# Fitting a nanobody to a DUF1330 domain-containing protein

A surface that mixes small nonpolar side chains with acids and bases poses a chemical problem: a binder must cover the nonpolar parts without stranding charges away from water. Our target, a DUF1330 domain-containing protein from Gammaproteobacteria, presents such a surface, built largely from helices. All structures and binding effects here come from computation, not from laboratory measurement.

Target sequence: MRFEMLVGLNLSNESLYTAYREAMAPLLTAHEGGFGCDFKVSEVLKAPADTGDATSINRVFTIYFASEQQKDAFFNHEAYQAIKAEYFEKSVNSTTIIASYFNTN

Starting nanobody: EVQLVESGGGLVQAGGSLRLFCAASGFTISDYFTAWLRQAPGKRREWVALILRSGKTLYADSVKDRFTISRDNAKNTVSLQMNSLKPEDTAIYFCARGVGEDAALWGQGTQVTVSS

In silico complex, binder last:
Amino acid sequence: MRFEMLVGLNLSNESLYTAYREAMAPLLTAHEGGFGCDFKVSEVLKAPADTGDATSINRVFTIYFASEQQKDAFFNHEAYQAIKAEYFEKSVNSTTIIASYFNTN
Amino acid sequence: EVQLVESGGGLVQAGGSLRLFCAASGFTISDYFTAWLRQAPGKRREWVALILRSGKTLYADSVKDRFTISRDNAKNTVSLQMNSLKPEDTAIYFCARGVGEDAALWGQGTQVTVSS
């Protein structure tokens, strides 16, 4: 059983976002994490009324971890924070956590 | 094919020094983020040091001021200089980079053993 999140992003710079993914991948693997589904969004047809940022989502993916504790450890890790500051913050306008759940996959 | 190969591990006395090497083949190492991680017996793999494409470096608190990561573009290698070694540094050391947006390439690891 793993902890999984369905995430939507508003990307502003695809090449810098790719650099982010490449930099974070070894650390993600060391925290027993990975990506599942991964989509570029051509158009947002409907979003909940109170999630204004969701109307600009152009990338949707799932990210998973062996546990919620591993998810917290990963995102709070100082190496991740450095990678985030260098790449993610410069390439992503907004992040929407669409859902969080446990998965038996 | 693309590969990372670690070398330079061995047995060393506490307080000593050792230099590890991560050799890249099939790609140019300076085009990628490179990290060193380590795994001690019975423990999870933990991050040690990283070097970004830009050359910026970051270290885990446990090795800061003792370890230095560097990149040699001419030899297509990343190295880890480890000084003032402690028994707690005993581990298999791995270098790694990202592959695309969702995977990592790992070397086979090199054993470092620090005797008290």
């Amino acid at each position: 059983m793993r902890f999984e999140m369905l995430v939507g992003l508003n990307l502003s710079n695809e090449s810098l976002y790719t650099a982010y993914r490449e930099a974070m991948a070894p650390l993600l693997t060391a925290h027993e994490g990975g990506f599942g589904c991964d989509f570029k969004v051509s158009e947002v047809l409907k979003a909940p009324a109170d999630t204004g940022d969701a109307t600009s989502i152009n990338r949707v993916f799932t990210i998973y971890f062996a546990s919620e504790q591993q998810k917290d450890a990963f995102f709070n890790h100082e190496a991740y924070q450095a990678i985030k500051a260098e790449y993610f913050e410069k390439s992503v306008n907004s992040t929407t956590i669409i859902a969080s759940y446990f998965n038996t996959n | 094919e693309v590969q990372l190969v670690e070398s330079g591990g061995g047995l060393v006395q506490a307080g000593g020094s050792l230099r590890l090497f991560c050799a890249a083949s099939g790609f140019t190492i300076s085009d990628y983020f490179t990290a060193w991680l380590r795994q001690a017996p019975g423990k999870r793999r933990e991050w040690v040091a990283l070097i970004l494409r830009s050359g910026k470096t970051l270290y885990a608190d446990s090795v800061k001021d003792r370890f230095t990561i560097s990149r040699d573009n001419a030899k297509n290698t990343v190295s880890l200089q480890m000084n003032s070694l402690k028994p707690e540094d005993t581990a298999i050391y791995f270098c790694a980079r990202g592959v695309g947006e969702d995977a990592a390439l790992w070397g086979q690891g090199t054993q470092v053993t620090v005797s008290s």

Numbering runs sequentially along each chain rather than following an antibody scheme. Substitutions are always in the binder, mostly in its loops CDR1, CDR2 and CDR3. Each design modifies the running best, initially the starting nanobody, and is compared with it.

## Y to R at position 32, L to M at 58, E to Y at 101

The binder's Y32 grazes the target's E22, and L58 lightly touches E78, A79 and A82. E101 hydrogen-bonds to the target's T18 and forms salt bridges with R21 and R59. Against the running best, this design is predicted to be worse.

R32 pairs with E22 while the binder's R53 loses that partner, and M58 packs against A82. Y101 still contacts T18 and R21 but cannot form salt bridges, which may contribute to the loss.

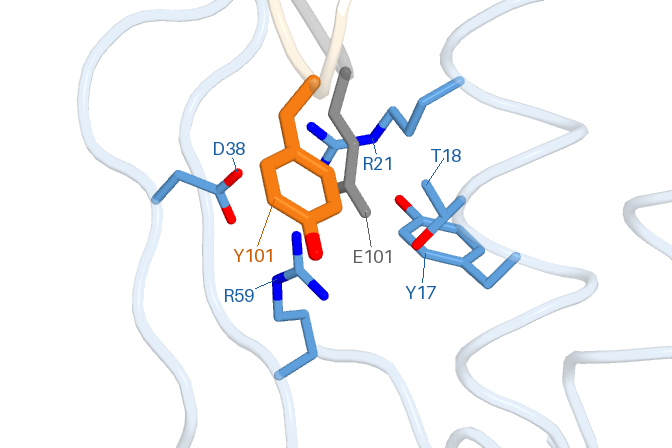
E to Y at position 101 near the target's T18, R21 and R59, with the old side chain gray, the new one orange and target residues blue. Only one of the repeated predictions is pictured each time, with dashes for its possible hydrogen bonds; only those that persist from model to model count as bonds in the text.

## A to L at position 104

In CDR3, A104 rests on the target's P26. With leucine in place, predicted binding rises, and this becomes the running best.

L104 spans the target's A25, P26 and T29, probably burying helix surface that alanine cannot reach. The binder's F33 also shifts from I83 toward A19, E22 and Y87.

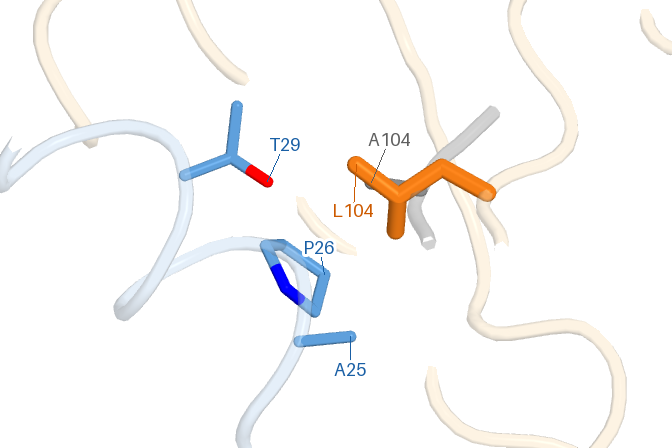
A to L at position 104, with the target's A25, P26 and T29.

## Y to R at position 32, S to T at 54

Y32 and S54 only brush the target's E22 and E86, respectively. According to the structural model, the pair decreases binding.

R32 makes a salt bridge with E22, while T54 stays marginal. The contacts alone do not explain the decline.

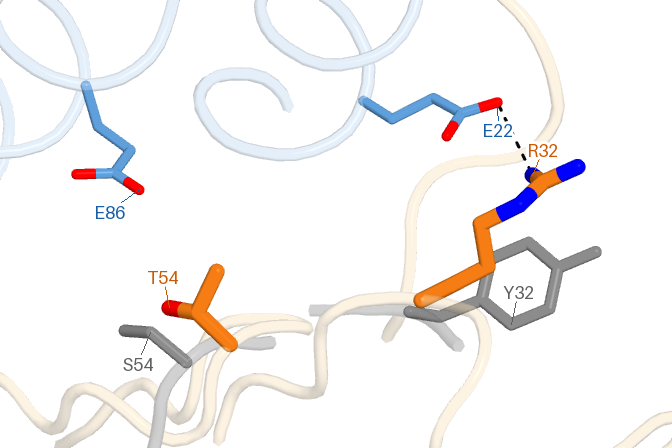
Y to R at position 32 and S to T at 54, with the target's E22 and E86.

## R to L at position 53, L to Y at 58, G to F at 98

R53 now skims the target's A19 and Y87, L58 packs against A79 and A82, and G98 lies near E22 and A25. Within the binder, these changes sharply decrease predicted affinity.

No reliable bound arrangement emerges. Crowding by the added rings is plausible, but no one substitution can be blamed.

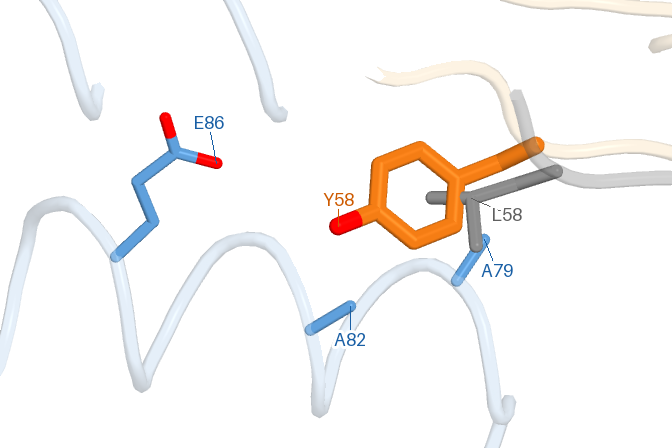
L to Y at position 58, with the target's A79, A82 and E86.

## Y to K at position 32, F to L at 33, R to W at 53

F33 lies against the target's A19, E22, A23 and Y87, while Y32 and R53 make only glancing contacts. The predicted result is worse than the running best.

K32 pairs with E22, and W53 packs against L16, E86 and Y87, hydrogen-bonding to the last two. L33 touches only A23 and I83. Losing the ring's contacts may outweigh the gains.

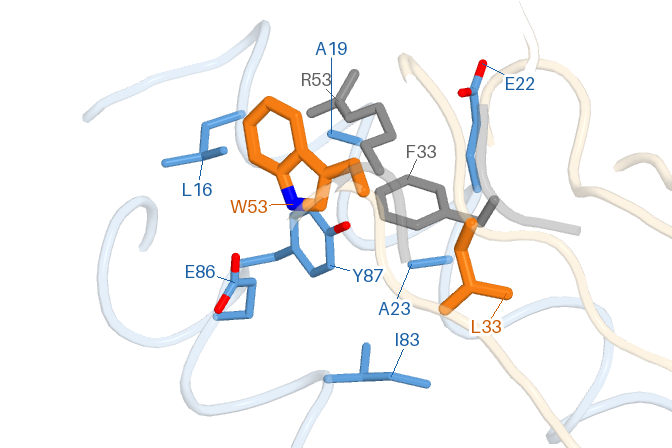
F to L at position 33 and R to W at 53, with target residues including L16, A23, E86 and Y87.

## E to Y at position 101, A to V at 103

E101 packs against the target's Y17, T18 and R21, hydrogen-bonds to T18 and pairs with R59. A103 grazes A25. With both substitutions in place, predicted binding falls.

Y101 makes only faint contacts, and V103 has no consistent partner. The lost polar interactions are a likely cost, though valine may contribute.

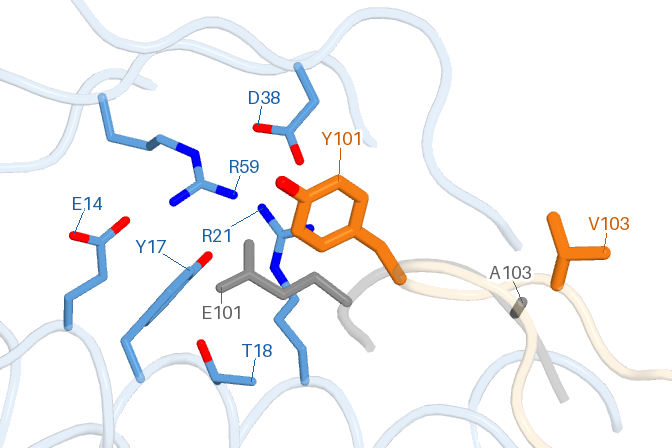
E to Y at position 101 and A to V at 103, with target residues including T18, R21 and R59.

## Y to R at position 32

Here Y32, with its light touch on the target's E22, changes alone. According to the structural model, arginine greatly decreases binding.

The salt bridge with E22 forms again, but the binder's F33 loses A19 and Y87. A positive charge here may disturb the neighboring packing, and an exposed salt bridge often repays little because water already solvates both partners.

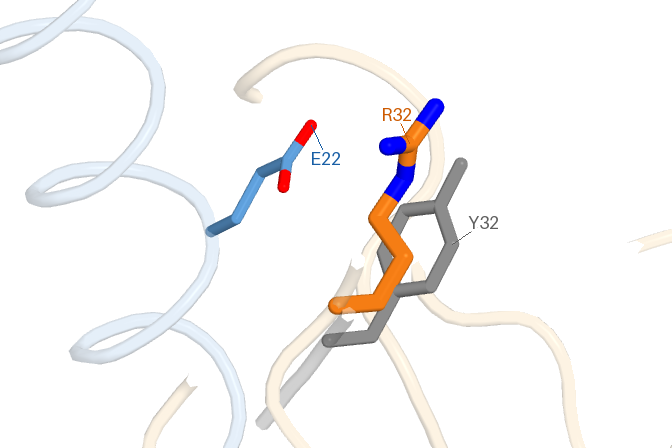
Y to R at position 32, with the target's E22.

## S to T at position 54

S54 sits in CDR2, just reaching the target's E86. The change to threonine leaves predicted affinity about the same, and the running best keeps serine.

T54 merely brushes Y87, so its extra methyl group seems to find little to cover. This points to R32 as the liability when the two were combined.

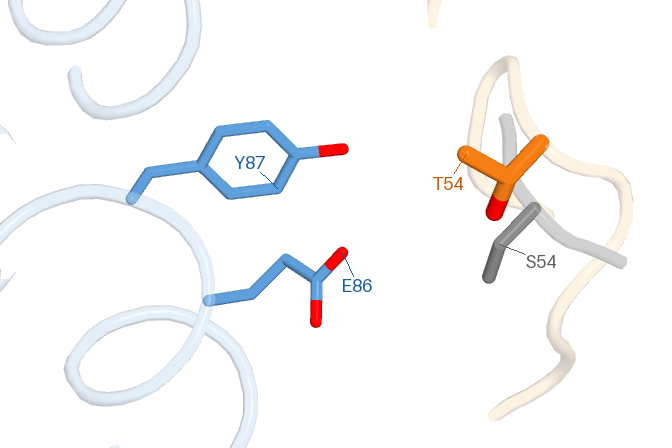
S to T at position 54, with the target's E86 and Y87.

## F to L at position 33, G to A at 100

F33 contacts the target's A19, E22, A23 and Y87, and the backbone of G100 hydrogen-bonds to E22. Relative to the running best, the prediction is far worse.

L33 again settles on A23 and I83. A100 loses the hydrogen bond, and the binder's E101 loses its bond to T18. Both loops apparently fit less well, but their contributions cannot be separated.

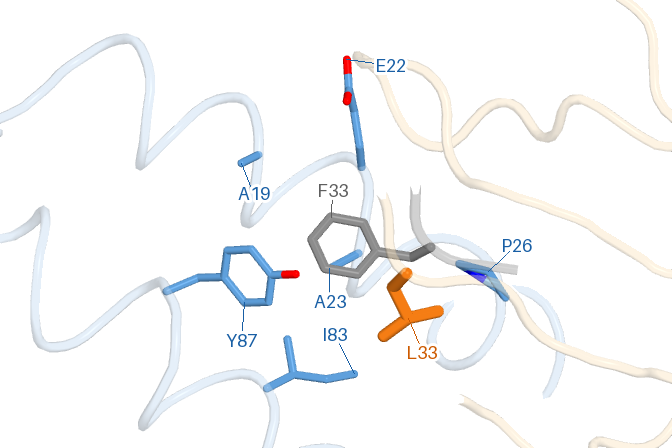
F to L at position 33, with target residues including A19, A23, I83 and Y87.

## G to A at position 98, G to D at 100, E to Y at 101

G98 hardly contacts the target's E22 and A25, G100 bonds to E22 through its backbone, and E101 engages T18, R21 and R59. With these three substitutions, predicted binding rises, and all pass into the running best.

A98 packs against E22, whereas D100 has no stable partner and Y101 touches the target only faintly. The binder's D102 gains a hydrogen bond to the backbone of the target's F35. Replacing two glycines may stiffen CDR3 usefully, though this design cannot apportion credit.

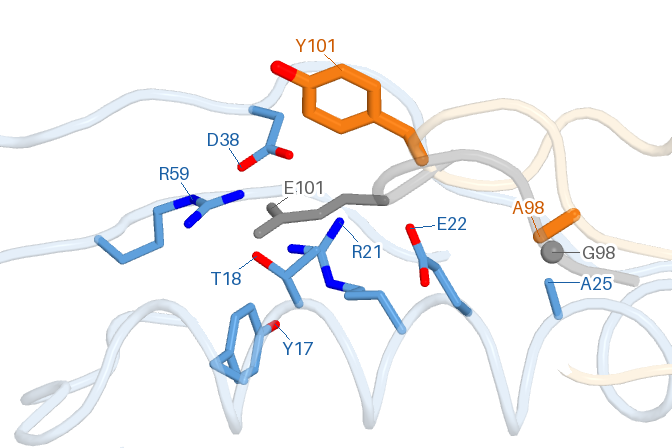
G to A at position 98 and E to Y at 101, with target residues including R21, E22, A25 and R59.

## A to G at position 98

This reversal removes the methyl group that rests on the target's E22. According to the structural model, it greatly decreases binding, so alanine stays.

G98 barely reaches E22, and the binder's D102 loses its bond to F35, although Y101 gains packing on T18 and R21. This isolates A98 as valuable in this loop, probably both for its contact and for restricting the backbone.

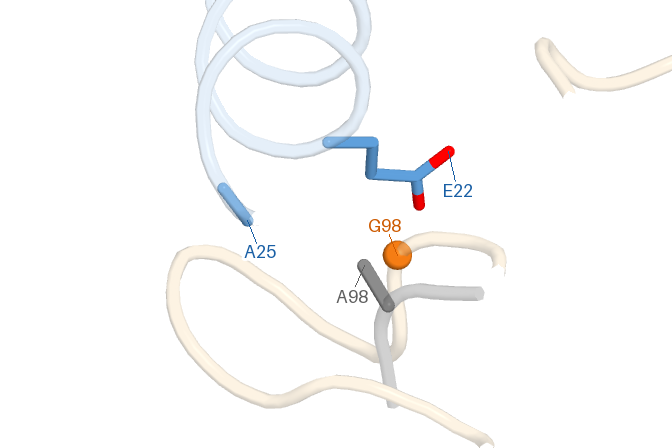
A to G at position 98, with the target's E22 and A25.

## F to L at position 33, D to T at 102

F33 holds its usual place against the target's helices, while D102 packs against G34 and F35 and hydrogen-bonds to the F35 backbone. Together, the changes sharply decrease predicted affinity.

The model cannot place the binder with confidence. Disturbing two separate contact points may be too much, but either substitution could dominate.

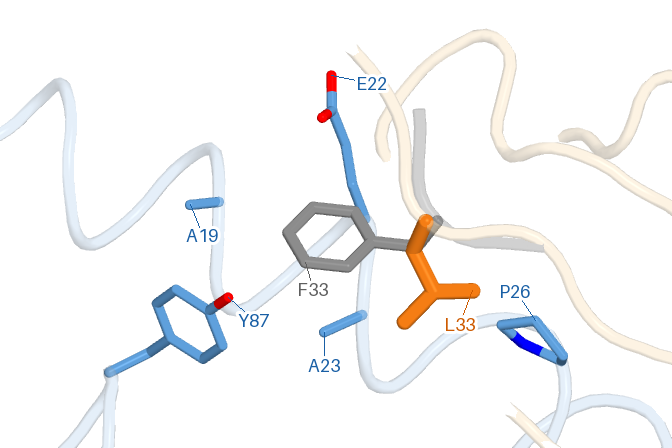
F to L at position 33, with the target's A19, E22, A23, P26 and Y87.

## F to K at position 33

The F33 ring nestles among the target's A19, E22, A23 and Y87. The lysine design is predicted to be far worse than the running best.

No dependable complex results. Despite the nearby acid E22, a flexible, charged chain is probably a poor replacement for a flat ring in this largely nonpolar setting.

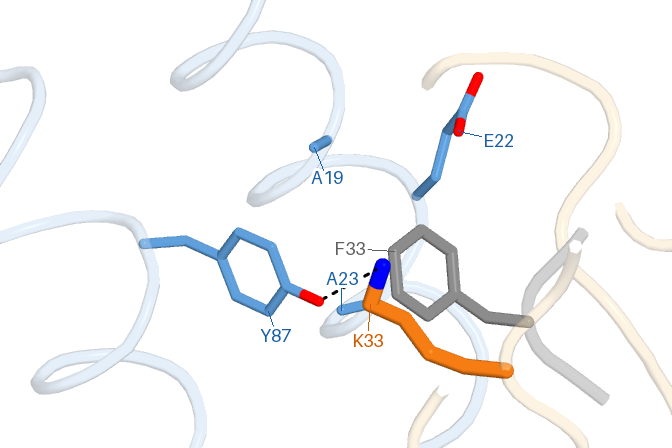
F to K at position 33, with the target's A19, E22, A23 and Y87.

## L to F at position 52, L to E at 104

L52 skims the target's A23, E86 and Y87, and L104 covers A25, P26 and T29. With both replaced, predicted binding falls steeply.

The bound arrangement is too uncertain to interpret. Putting a carboxylate on the patch that favored leucine is probably costly, though F52 may also interfere.

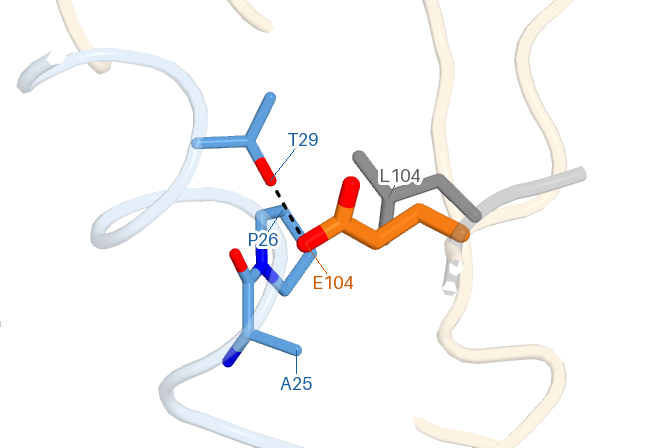
L to E at position 104, with the target's A25, P26 and T29.

## Y to W at position 101, L to I at 104

Y101 lightly touches the target's R21, A25, D38 and R59, while L104 packs along the helix. According to the structural model, this pair greatly decreases binding.

W101 packs against R21 and D38, but I104 only grazes A25, P26 and T29, and the binder's D102 loses F35. Isoleucine branches closer to the backbone than leucine and may fit poorly, or the tryptophan may displace the loop.

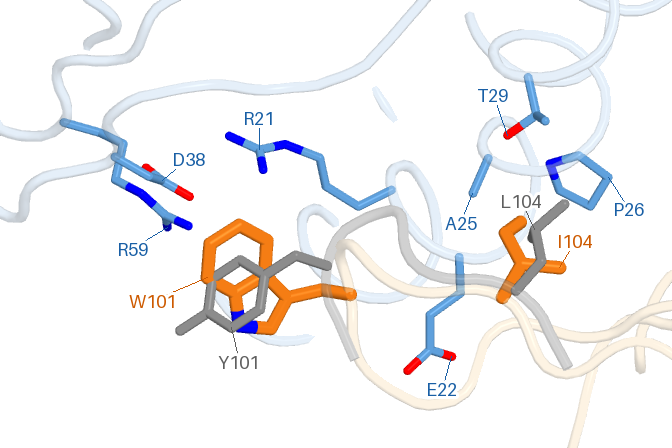
Y to W at position 101 and L to I at 104, with target residues including R21, A25, P26, T29 and D38.

## F to H at position 33, Y to E at 101

F33 packs against the target's A19, E22, A23 and Y87, whereas Y101 remains loosely engaged. Within the binder, these changes increase predicted affinity, and both enter the running best.

H33 keeps a ring against E22, A23 and Y87 and adds a hydrogen bond to the A19 backbone. E101 restores the bond to T18 and the salt bridges with R21 and R59, despite the nearby acid D38. Both plausibly help, offsetting the loss of the hydrogen bond from the binder's D102 to F35, but neither is tested alone.

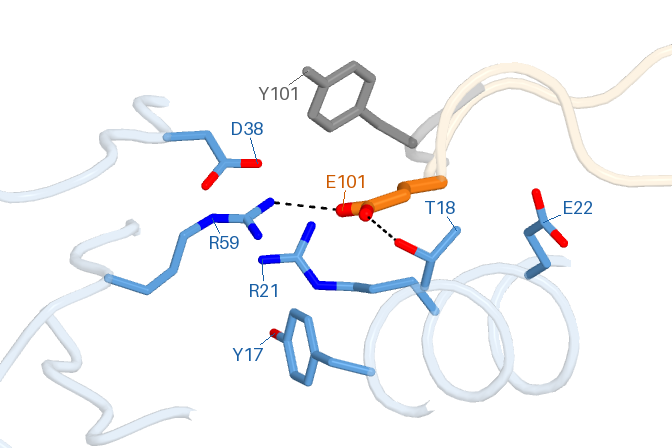
Y to E at position 101, with target residues including T18, R21, D38 and R59.

## L to W at position 58

L58 lies across the target's A79, A82 and I83. Against the running best, tryptophan is predicted to be far worse, so leucine stays.

W58 contacts E78, A79 and A82 but no longer packs on I83. The binder's W47 also loses P26, and L52 loses Y87, suggesting that the bulky ring pushes neighboring residues off the target.

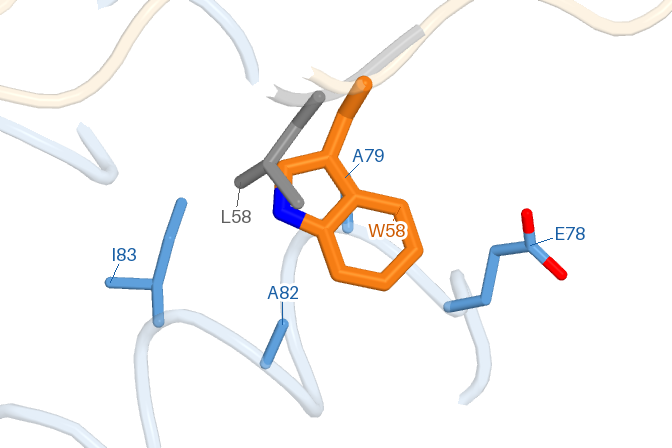
L to W at position 58, with the target's E78, A79, A82 and I83.

## What this target wants from a binder

The best design overall carries F to H at position 33, G to A at 98, G to D at 100 and A to L at 104, with the original E101 restored. It is predicted to bind far better than the start, with a confidently modelled interface.

Final nanobody: EVQLVESGGGLVQAGGSLRLFCAASGFTISDYHTAWLRQAPGKRREWVALILRSGKTLYADSVKDRFTISRDNAKNTVSLQMNSLKPEDTAIYFCARAVDEDALLWGQGTQVTVSS

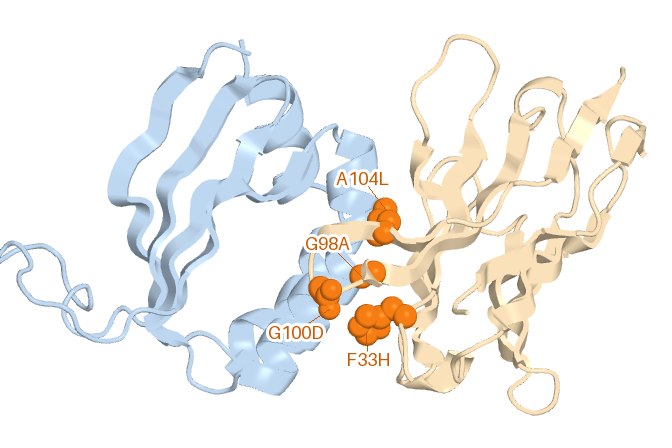
The final complex, with the target pale blue, the binder pale orange and side chains that differ from the start shown as orange spheres.

The predictions favor closely fitted nonpolar side chains against the target's helices: leucine at binder position 104 over A25, P26 and T29, alanine at 98 against E22, and leucine at 58 over A79, A82 and I83. Single substitutions support all three. The binder's W47, L50 and L52 extend this packing.

At position 33, the predictions favor a ring, with histidine also able to bond to the target's A19 backbone. The best design has glutamate at 101, facing T18, R21 and R59, although tyrosine appears in one improved design. The binder's D102 packs on F35 and R44 pairs with E32, while D100 has no demonstrated role.

The predictions argue against a positive charge at binder position 32, lysine at 33, tryptophan at 58 and glycine at 98. Leucine at 33, and glutamate or isoleucine at 104, are also suspect, though seen only in combinations. A new salt bridge or a larger side chain appears to be a poor trade when it disturbs the packing around it.